# Side-chain variants of a minibinder against phosphoenolpyruvate synthase

The target was phosphoenolpyruvate synthase from a Dehalococcoidia bacterium, possibly a single domain of it.

Target sequence: MIIEASNAQAVETCMPLSVALKRDIAWAGGKAANLGEMINAGIPVPDGFVVATSAYRAFMIEHGLDEMAREALTGVDIQDSDELASSASDIRQRIVSKNISPDLASDILQKYTSLEKGLVAVRSSATAEDMDNGSFAGQQDTYLNVEGAVELIGAVRDCWASVFEARAIFDREEQGIDHSEVDIAVVVQ

Starting binder: GIYLEDFIEKLEKLLEKIAEAGFVSEKTYKLKKRLIKLHIEYLKIILEEKIETGEIDKEEAKDYINAIFKKAKKVFGENDKDILKLEKEINN

Computed backbone of the complex, before any changes:
């Protein structure tokens, strides 16, 4: 078997919304996949792009955030809603305090510029389809009227942090789902 | 820090590429200028975080910002109204 030197396949972390399909839930999440299917069916959907799940995963790995979250939840009584909410809030603050990579920041700003819009909505797009009735990947994941570089990048991190909303943590614990096995994409439109 | 210097390098490369390509239309000119303005706005946030942590001081942050605006003015013109307005906002 001969392995040719090939172009390193660029794992594009920002993709047009129109290329997301139902088969792409692993990288695009359910929301983006549904929107992409609507575009391909000729239904008018605002133009947009997807920050793929690989961007979230790389960010969590770079900063050791899955391990941080696991440690923060050790010994937490998830049946105590105040205790869980406090721990969830601490986890989310640690997530939003970390810098995204310079390459990702620039890619997001380039895609945003190409939309030729001032205001956008920023929406989480979990791989576990939230619209199917589960809340374990995140709820409350739409940020409206987002404008400019600072708000946009902040909203992307807020969507990522929503993986650790108290209700999502609770549901995963009840179902025996490892928190590190959940990925999330972000739709910007 | 490494994130700061890496982001500055990315922004400088964008400015170099824009200078090399030139502007074939007013639409392209406006889009490239907006792209650079968005990067500068984000750079400001990075610099503010580094000041808050003590990694740099305010004078170092001003030096970074001034160097970037010098390059942006070479690309978009010394008297470009949008770039000058942003420079005032960032430095105040």
């Amino acid at each position: 078997m001969i392995i040719e030197a090939s172009n390193a396949q660029a794992v594009e972390t920002c993709m047009p919304l129109s290329v997301a399909l139902k088969r792409d839930i692993a990288w695009a999440g359910g929301k983006a996949a549904n929107l992409g299917e609507m575009i391909n069916a000729g239904i008018p959907v605002p133009d947009g792009f997807v920050v793929a799940t690989s961007a979230y995963r790389a960010f969590m790995i770079e900063h050791g955030l899955d391990e941080m979250a696991r440690e923060a939840l050790t010994g937490v009584d998830i049946q105590d809603s105040d205790e869980l909410a406090s721990s969830a809030s601490d986890i989310r603050q640690r997530i939003v305090s970390k810098n995204i990579s310079p390459d990702l920041a620039s890619d997001i700003l380039q895609k945003y510029t190409s939309l030729e819009k001032g205001l956008v909505a920023v929406r989480s797009s979990a791989t576990a389809e939230d619209m199917d009735n589960g809340s374990f990947a995140g709820q409350q994941d739409t940020y409206l009227n987002v404008e400019g570089a600072v708000e946009l990048i902040g909203a992307v991190r807020d969507c990522w942090a929503s993986v650790f909303e108290a209700r999502a943590i609770f549901d995963r614990e009840e179902q025996g789902i490892d928190h590190s096995e959940v990925d999330i994409a972000v739709v910007v439109q | 820090g490494i994130y700061l210097e890496d982001f500055i390098e990315k922004l400088e490369k964008l400015l170099e590429k824009i200078a090399e390509a030139g502007f074939v239309s007013e639409k392209t000119y406006k889009l490239k200028k907006r792209l650079i303005k968005l990067h500068i706005e984000y750079l400001k946030i990075i610099l503010e975080e580094k000041i808050e942590t003590g990694e740099i001081d305010k004078e170092e942050a001003k030096d970074y910002i001034n160097a970037i605006f010098k390059k942006a003015k070479k690309v978009f013109g010394e008297n470009d109204k949008d770039i000058l307005k942003l420079e005032k906002e960032i430095n105040n």

All structures and binding outcomes below were predicted by computer, and none was measured.

## Design 1: Lys10Ser

Lys10, on the binder's first helix, formed a salt bridge with target Asp103 and lay against Ser106. Changing it to serine left the score about level, so the starting binder remained the template, the best design so far. Ser10 only grazed Asp103, which suggests that the salt bridge was dispensable.

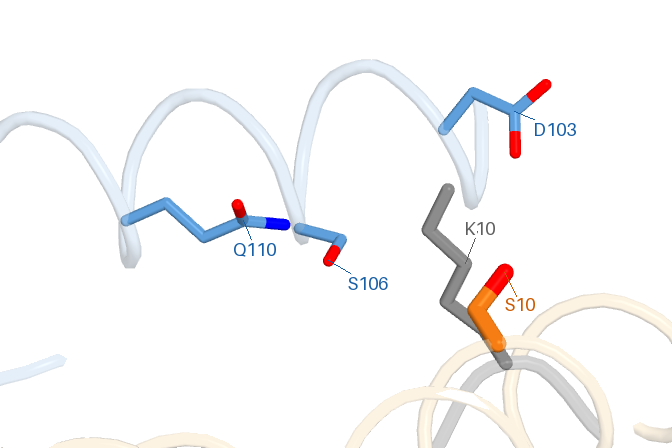
Lys10Ser, with the old side chain in gray, the new one in orange, and target Asp103, Ser106 and Gln110 in blue. Dashes in these pictures mark polar contacts in a single prediction; only those that persist from model to model count as bonds in the text.

## Design 2: Tyr3Val

Valine replaced Tyr3, a first-helix residue that hydrogen-bonded to target Glu62 and rested on Asn99, Ser101 and Pro102. By the score, this design was comparable to the template, which was kept. Val3 touched only Asn99, so a smaller nonpolar group apparently sufficed without the hydrogen bond.

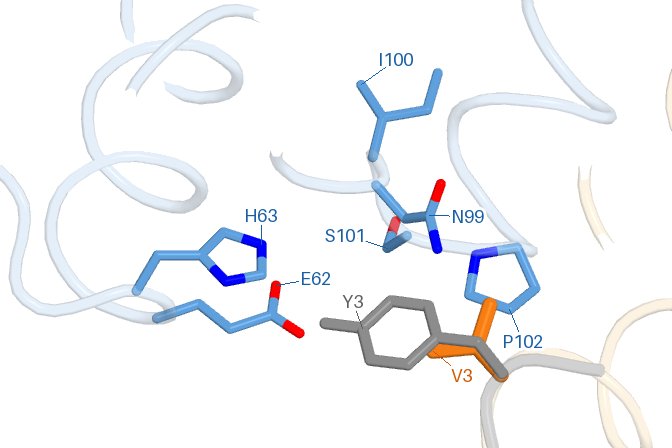
Tyr3Val beside target Glu62, His63 and Asn99 through Pro102.

## Design 3: Glu41Leu

On the binder's second helix, Glu41 made only glancing contact with target Ala149 and Val150. Leucine here was far inferior by the score and was dropped. The binder could not be placed reliably on the target, and the glutamate's faint contacts did not explain so large a loss.

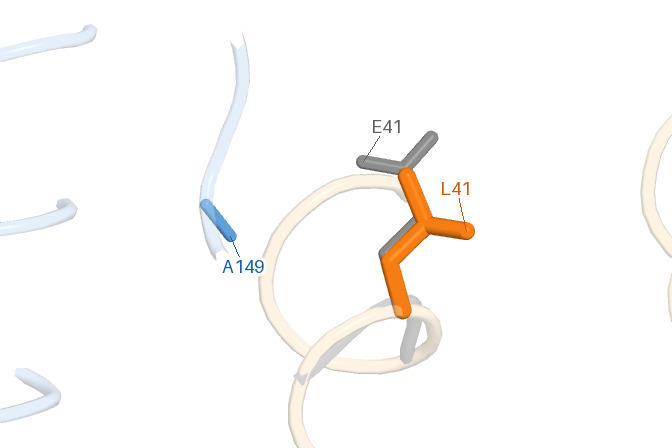
Glu41Leu laid onto the template's pose, next to target Ala149.

## Design 4: Tyr3Ser

This mutation put serine in place of the binder tyrosine that reached target Glu62, Asn99, Ser101 and Pro102. The score rated it far inferior to the template. No dependable binding pose emerged. Since valine had been tolerated, the likely problem was the loss of nonpolar surface.

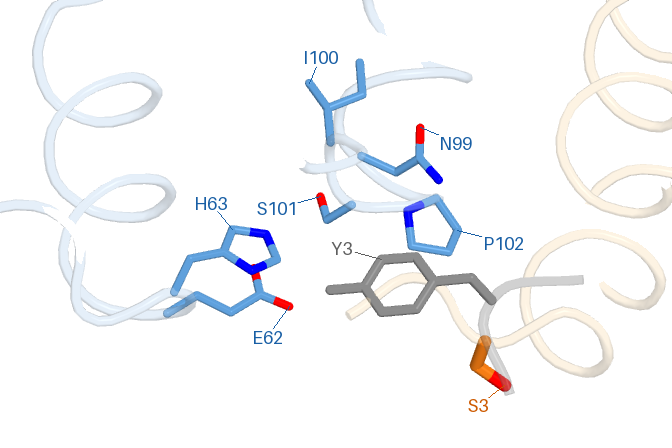
Tyr3Ser with target Glu62, His63 and Asn99 through Pro102.

## Design 5: Lys10Asp

Aspartate reversed the charge of binder Lys10, the partner of target Asp103 and neighbor of Ser106. The design was inferior by the score, and its placement was uncertain. Removing the charge with serine had cost little, so repulsion between two aspartates was a plausible cause.

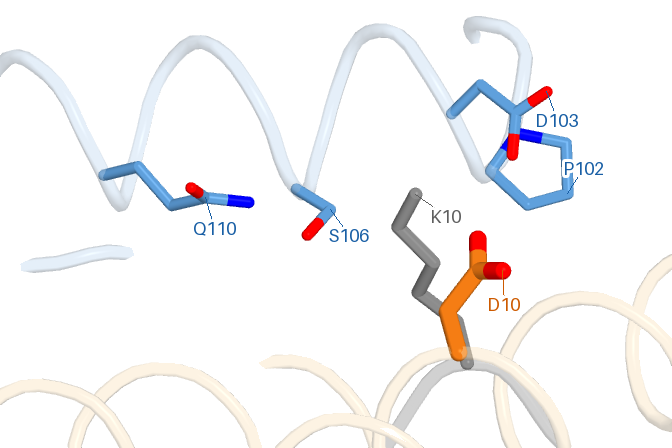
Lys10Asp near target Pro102, Asp103, Ser106 and Gln110.

## Design 6: Arg34Glu and Leu35Phe

Two neighbors on the binder's second helix changed together. Arg34 had hydrogen-bonded to target Tyr112 and the backbone of Lys117, while Leu35 sat against Leu109, Gln110 and Thr113. The pair proved inferior by the score and gave no trustworthy pose. Glutamate cannot donate arginine's hydrogen bonds, and phenylalanine may have been too bulky, but neither was tested alone.

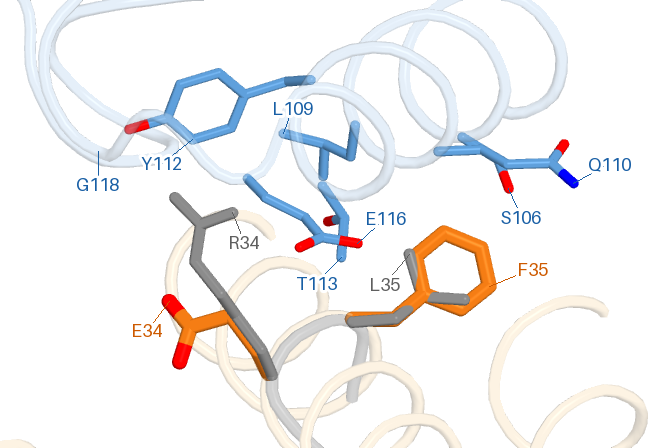
Arg34Glu and Leu35Phe among target residues including Leu109, Gln110, Tyr112 and Thr113.

## Design 7: Tyr3Thr and His39Leu

Threonine replaced binder Tyr3 beside target Glu62 and Pro102. Leucine replaced His39, which reached from the second helix to hydrogen-bond with target Ser106 and touch Leu109. By the score, the result was far inferior, and the template stood. The binding geometry was unresolved. A small polar residue at position 3, the loss of histidine's hydrogen bond, or both could have been responsible.

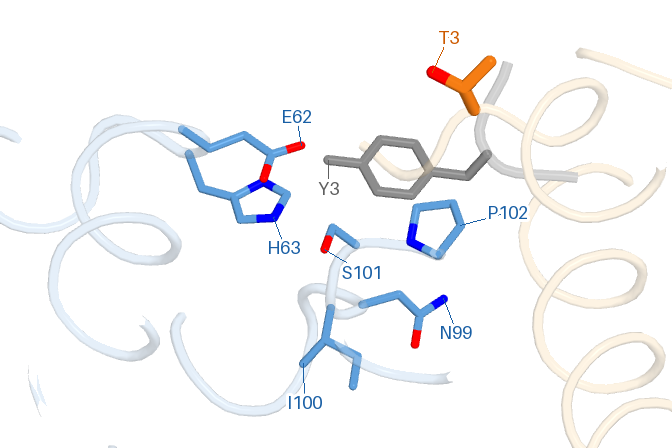
Tyr3Thr alongside target Glu62, His63 and Asn99 through Pro102.

## Design 8: Asp6Lys

Asp6, on the binder's first helix, leaned on target Pro102. With lysine there, the design was superior by the score and became the template. Lys6 touched the same proline and formed no new salt bridge. The gain may have come from longer-range electrostatics, since this region of the target carries the acidic Glu62 and Asp103.

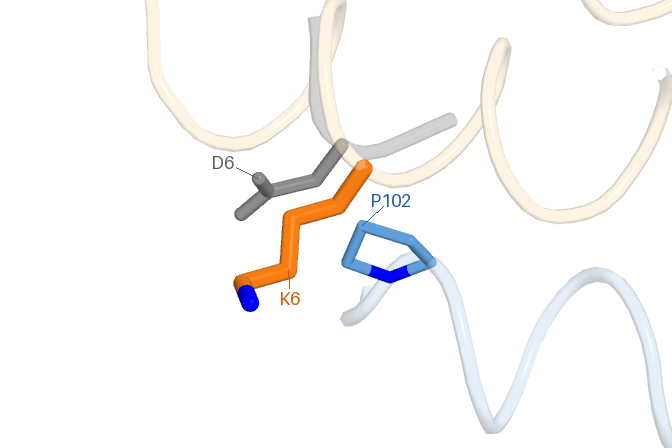
Asp6Lys next to target Pro102.

## Design 9: Tyr3Ala and Lys27Asn

In the new template, Tyr3 hydrogen-bonded to target Glu62 and contacted His63, Asn99, Ser101 and Pro102. Lys27, on the binder's second helix, paired with target Glu116. Mutating them to alanine and asparagine made little difference to the score, and neither change was kept. Ala3 still met Pro102, while Asn27 hardly reached Glu116. A small nonpolar residue again seemed adequate at position 3, and this salt bridge also looked optional.

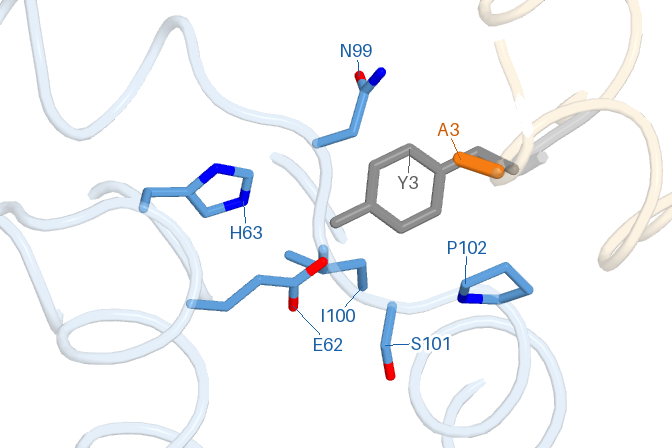
Tyr3Ala with target Glu62, His63 and Asn99 through Pro102.

## Design 10: Leu38Glu and Asp63Lys

Leu38, on the binder's second helix, nestled among target Leu109, Tyr112, Gly148 and Ala149. Asp63, on its third helix, had no persistent target contact. The double mutant was superior by the score, and both mutations joined Lys6 in the template.

Glu38 traded leucine's packing for a hydrogen bond to the Ala149 backbone, while Lys63 made no lasting contact. Target Thr113 now touched binder Arg34 and no longer Leu31. Backbone NH groups at the start of a helix make good partners for a carboxylate, which might explain the gain, although the charge reversal at position 63 could also have contributed.

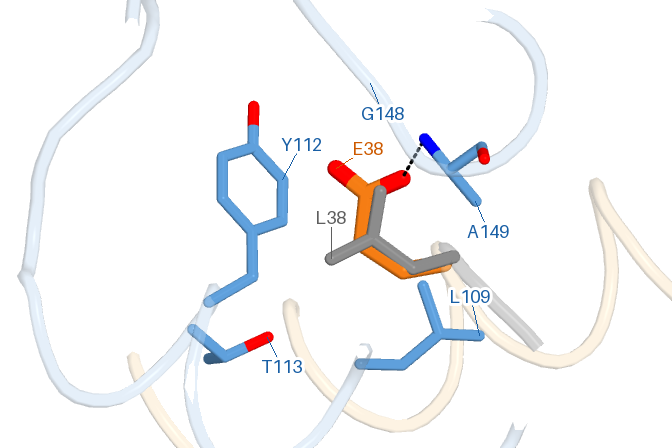
Leu38Glu amid target Leu109, Tyr112, Thr113, Gly148 and Ala149.

## Design 11: Tyr3Thr and Glu49Leu

Binder Tyr3 now lay along target Asn99 through Pro102, and Glu49 on the second helix hydrogen-bonded to Asn99. Substituting threonine and leucine gave a design far inferior by the score. Thr3 retained only Pro102, and Leu49 merely brushed Asn99. Both mutations loosened contact with that target loop, so either may have mattered.

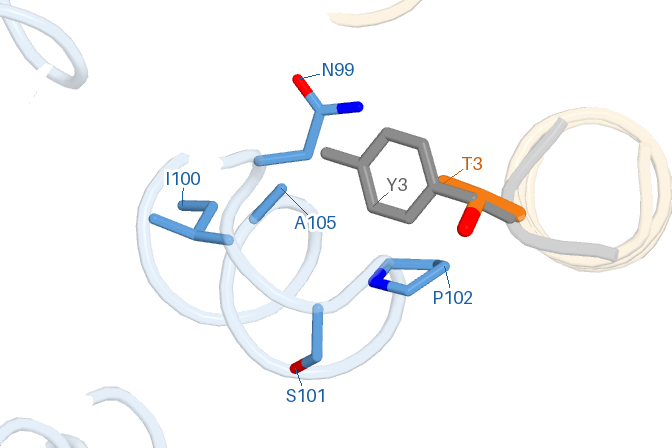
Tyr3Thr near target Asn99 through Pro102 and Ala105.

## Design 12: Tyr3Thr and Phe7Ile

Two aromatic residues on the binder's first helix were replaced: Tyr3, which covered target Asn99 through Pro102, and Phe7, which shared that proline. The score placed this design far below the template. Ile7 kept contact with Pro102, but Thr3 scarcely did, and binder Lys10 came away from target Ser106. Aromatic rings stack well on proline, and losing both may have been costly. Threonine and isoleucine also favor helices only modestly.

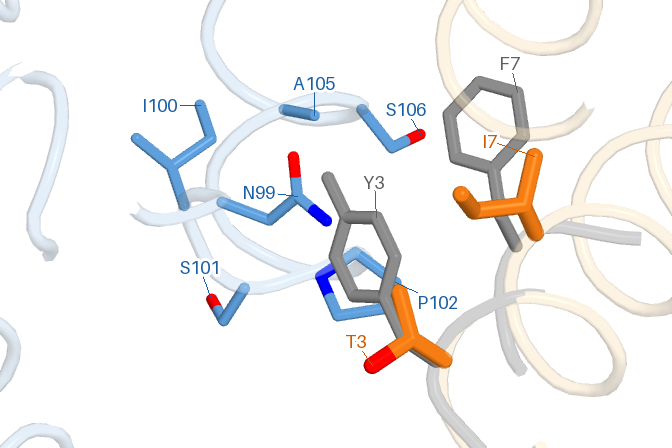
Tyr3Thr and Phe7Ile with target Asn99 through Pro102, Ala105 and Ser106.

## Design 13: Tyr3Ser and His39Thr

Serine replaced binder Tyr3 over target Asn99 through Pro102, and threonine replaced binder His39 at target Ser106 and Leu109. This combination was far inferior by the score. The binder adopted a different pose, with Ser3 making no stable contact and Thr39 against target Ile43. Tyr3Ser alone had been very damaging earlier, so the share due to His39Thr was unclear.

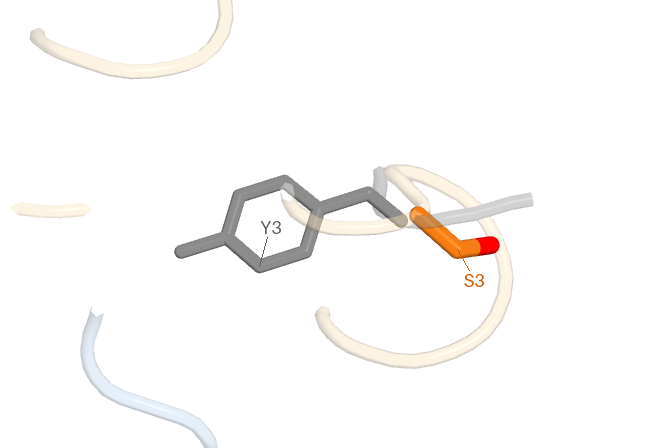
Tyr3Ser with the old binder laid onto the new pose, and no target residue near enough to draw.

## Design 14: Leu11Ile and Ile45Ser

Leu11, on the binder's first helix, had no consistent target contact, whereas Ile45 on the second touched target Val150. With isoleucine and serine in their places, the design came out superior by the score and became the template.

Ser45 still touched Val150, and Ile11 stayed off the interface. Elsewhere, binder Phe7 gained contact with target Ser106, and binder Glu38 with target Tyr112. The helices may have settled a little differently against the target, but neither mutation could be credited separately.

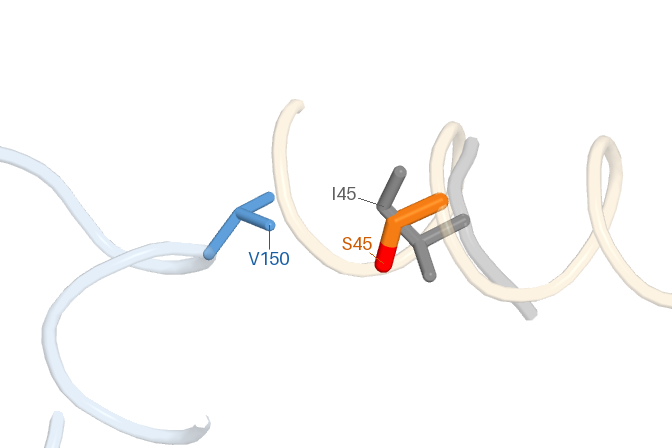
Ile45Ser beside target Val150.

## Design 15: Phe7Leu

Leucine replaced binder Phe7, which by now spanned target Pro102, Ala105 and Ser106. The score was essentially unchanged, and the template kept phenylalanine. Leu7 held only Pro102, suggesting that nonpolar contact with the proline was enough, at least while Tyr3 was present.

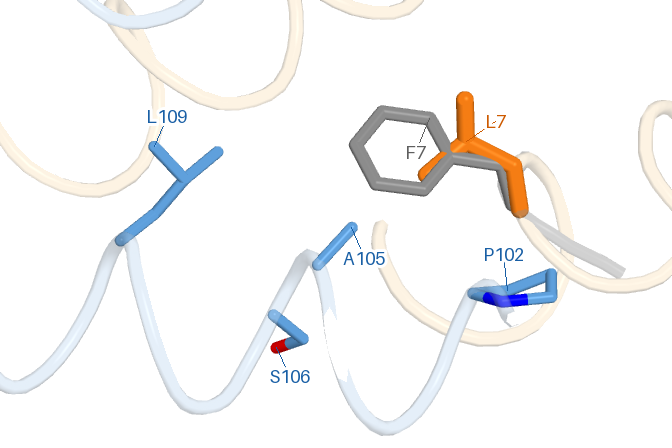
Phe7Leu with target Pro102, Ala105, Ser106 and Leu109.

## Design 16: His39Ser and Glu49Ser

Two residues on the binder's second helix became serine. His39 had hydrogen-bonded to target Ser106 and pressed on Leu109, while Glu49 only skimmed target Ser97 and Asn99. By the score, the design was far inferior, and it was set aside.

Ser39 lost the hydrogen bond and barely reached Leu109, and Ser49 had no regular contact. Binder Leu35 picked up target Leu109, but binder Phe7 lost Ser106. The histidine had more contacts to lose and was the likelier cause, though its effect was not isolated.

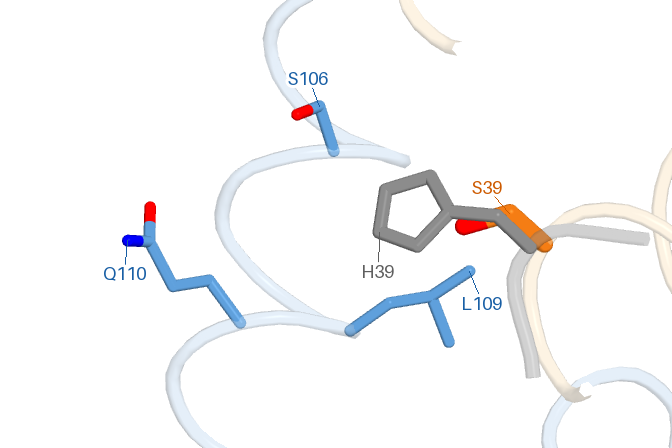
His39Ser near target Ser106, Leu109 and Gln110.

## The best design and what the predictions favor

Design 14 was the best overall and far superior to the start by the score. It carried Asp6Lys, Leu11Ile, Leu38Glu, Ile45Ser and Asp63Lys, and its interface was predicted with confidence.

Final binder: GIYLEKFIEKIEKLLEKIAEAGFVSEKTYKLKKRLIKEHIEYLKSILEEKIETGEIDKEEAKKYINAIFKKAKKVFGENDKDILKLEKEINN

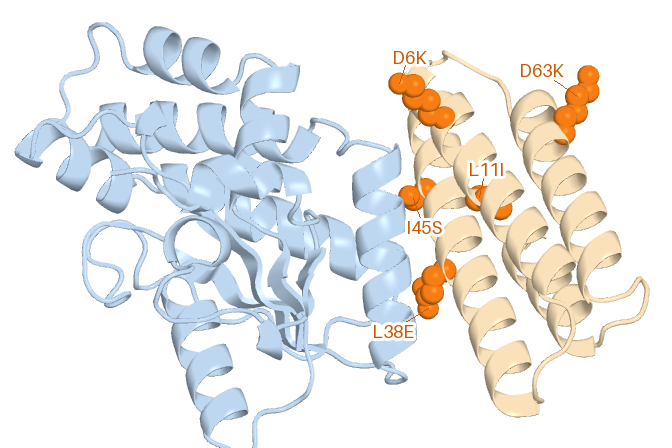
The final complex, with the target in pale blue, the binder in pale orange, and side chains that differ from the start as orange spheres.

On the binder's first helix, the predictions favored nonpolar contact around target Pro102. Tyrosine, valine or alanine served at position 3, and phenylalanine or leucine at 7. Lysine was preferred to aspartate at 6 and 10, near the target's acidic residues, although the salt bridges from binder Lys10 and Lys27 each appeared expendable.

On the second helix, the modelled interface rested on hydrogen bonds from Arg34 to target Tyr112 and the Lys117 backbone, from Glu38 to the target's Ala149 backbone, and from His39 to target Ser106. Binder Leu31, Leu35 and Tyr42 supplied the surrounding packing. Glu38 and Ser45 were favored only as tested, alongside Lys63 and Ile11 respectively.

The predictions argued most directly against serine at binder position 3, aspartate at 10 and leucine at 41. Threonine at 3, replacement of His39 or Glu49, and Arg34Glu with Leu35Phe also looked worth avoiding, though that evidence came entirely from paired mutations.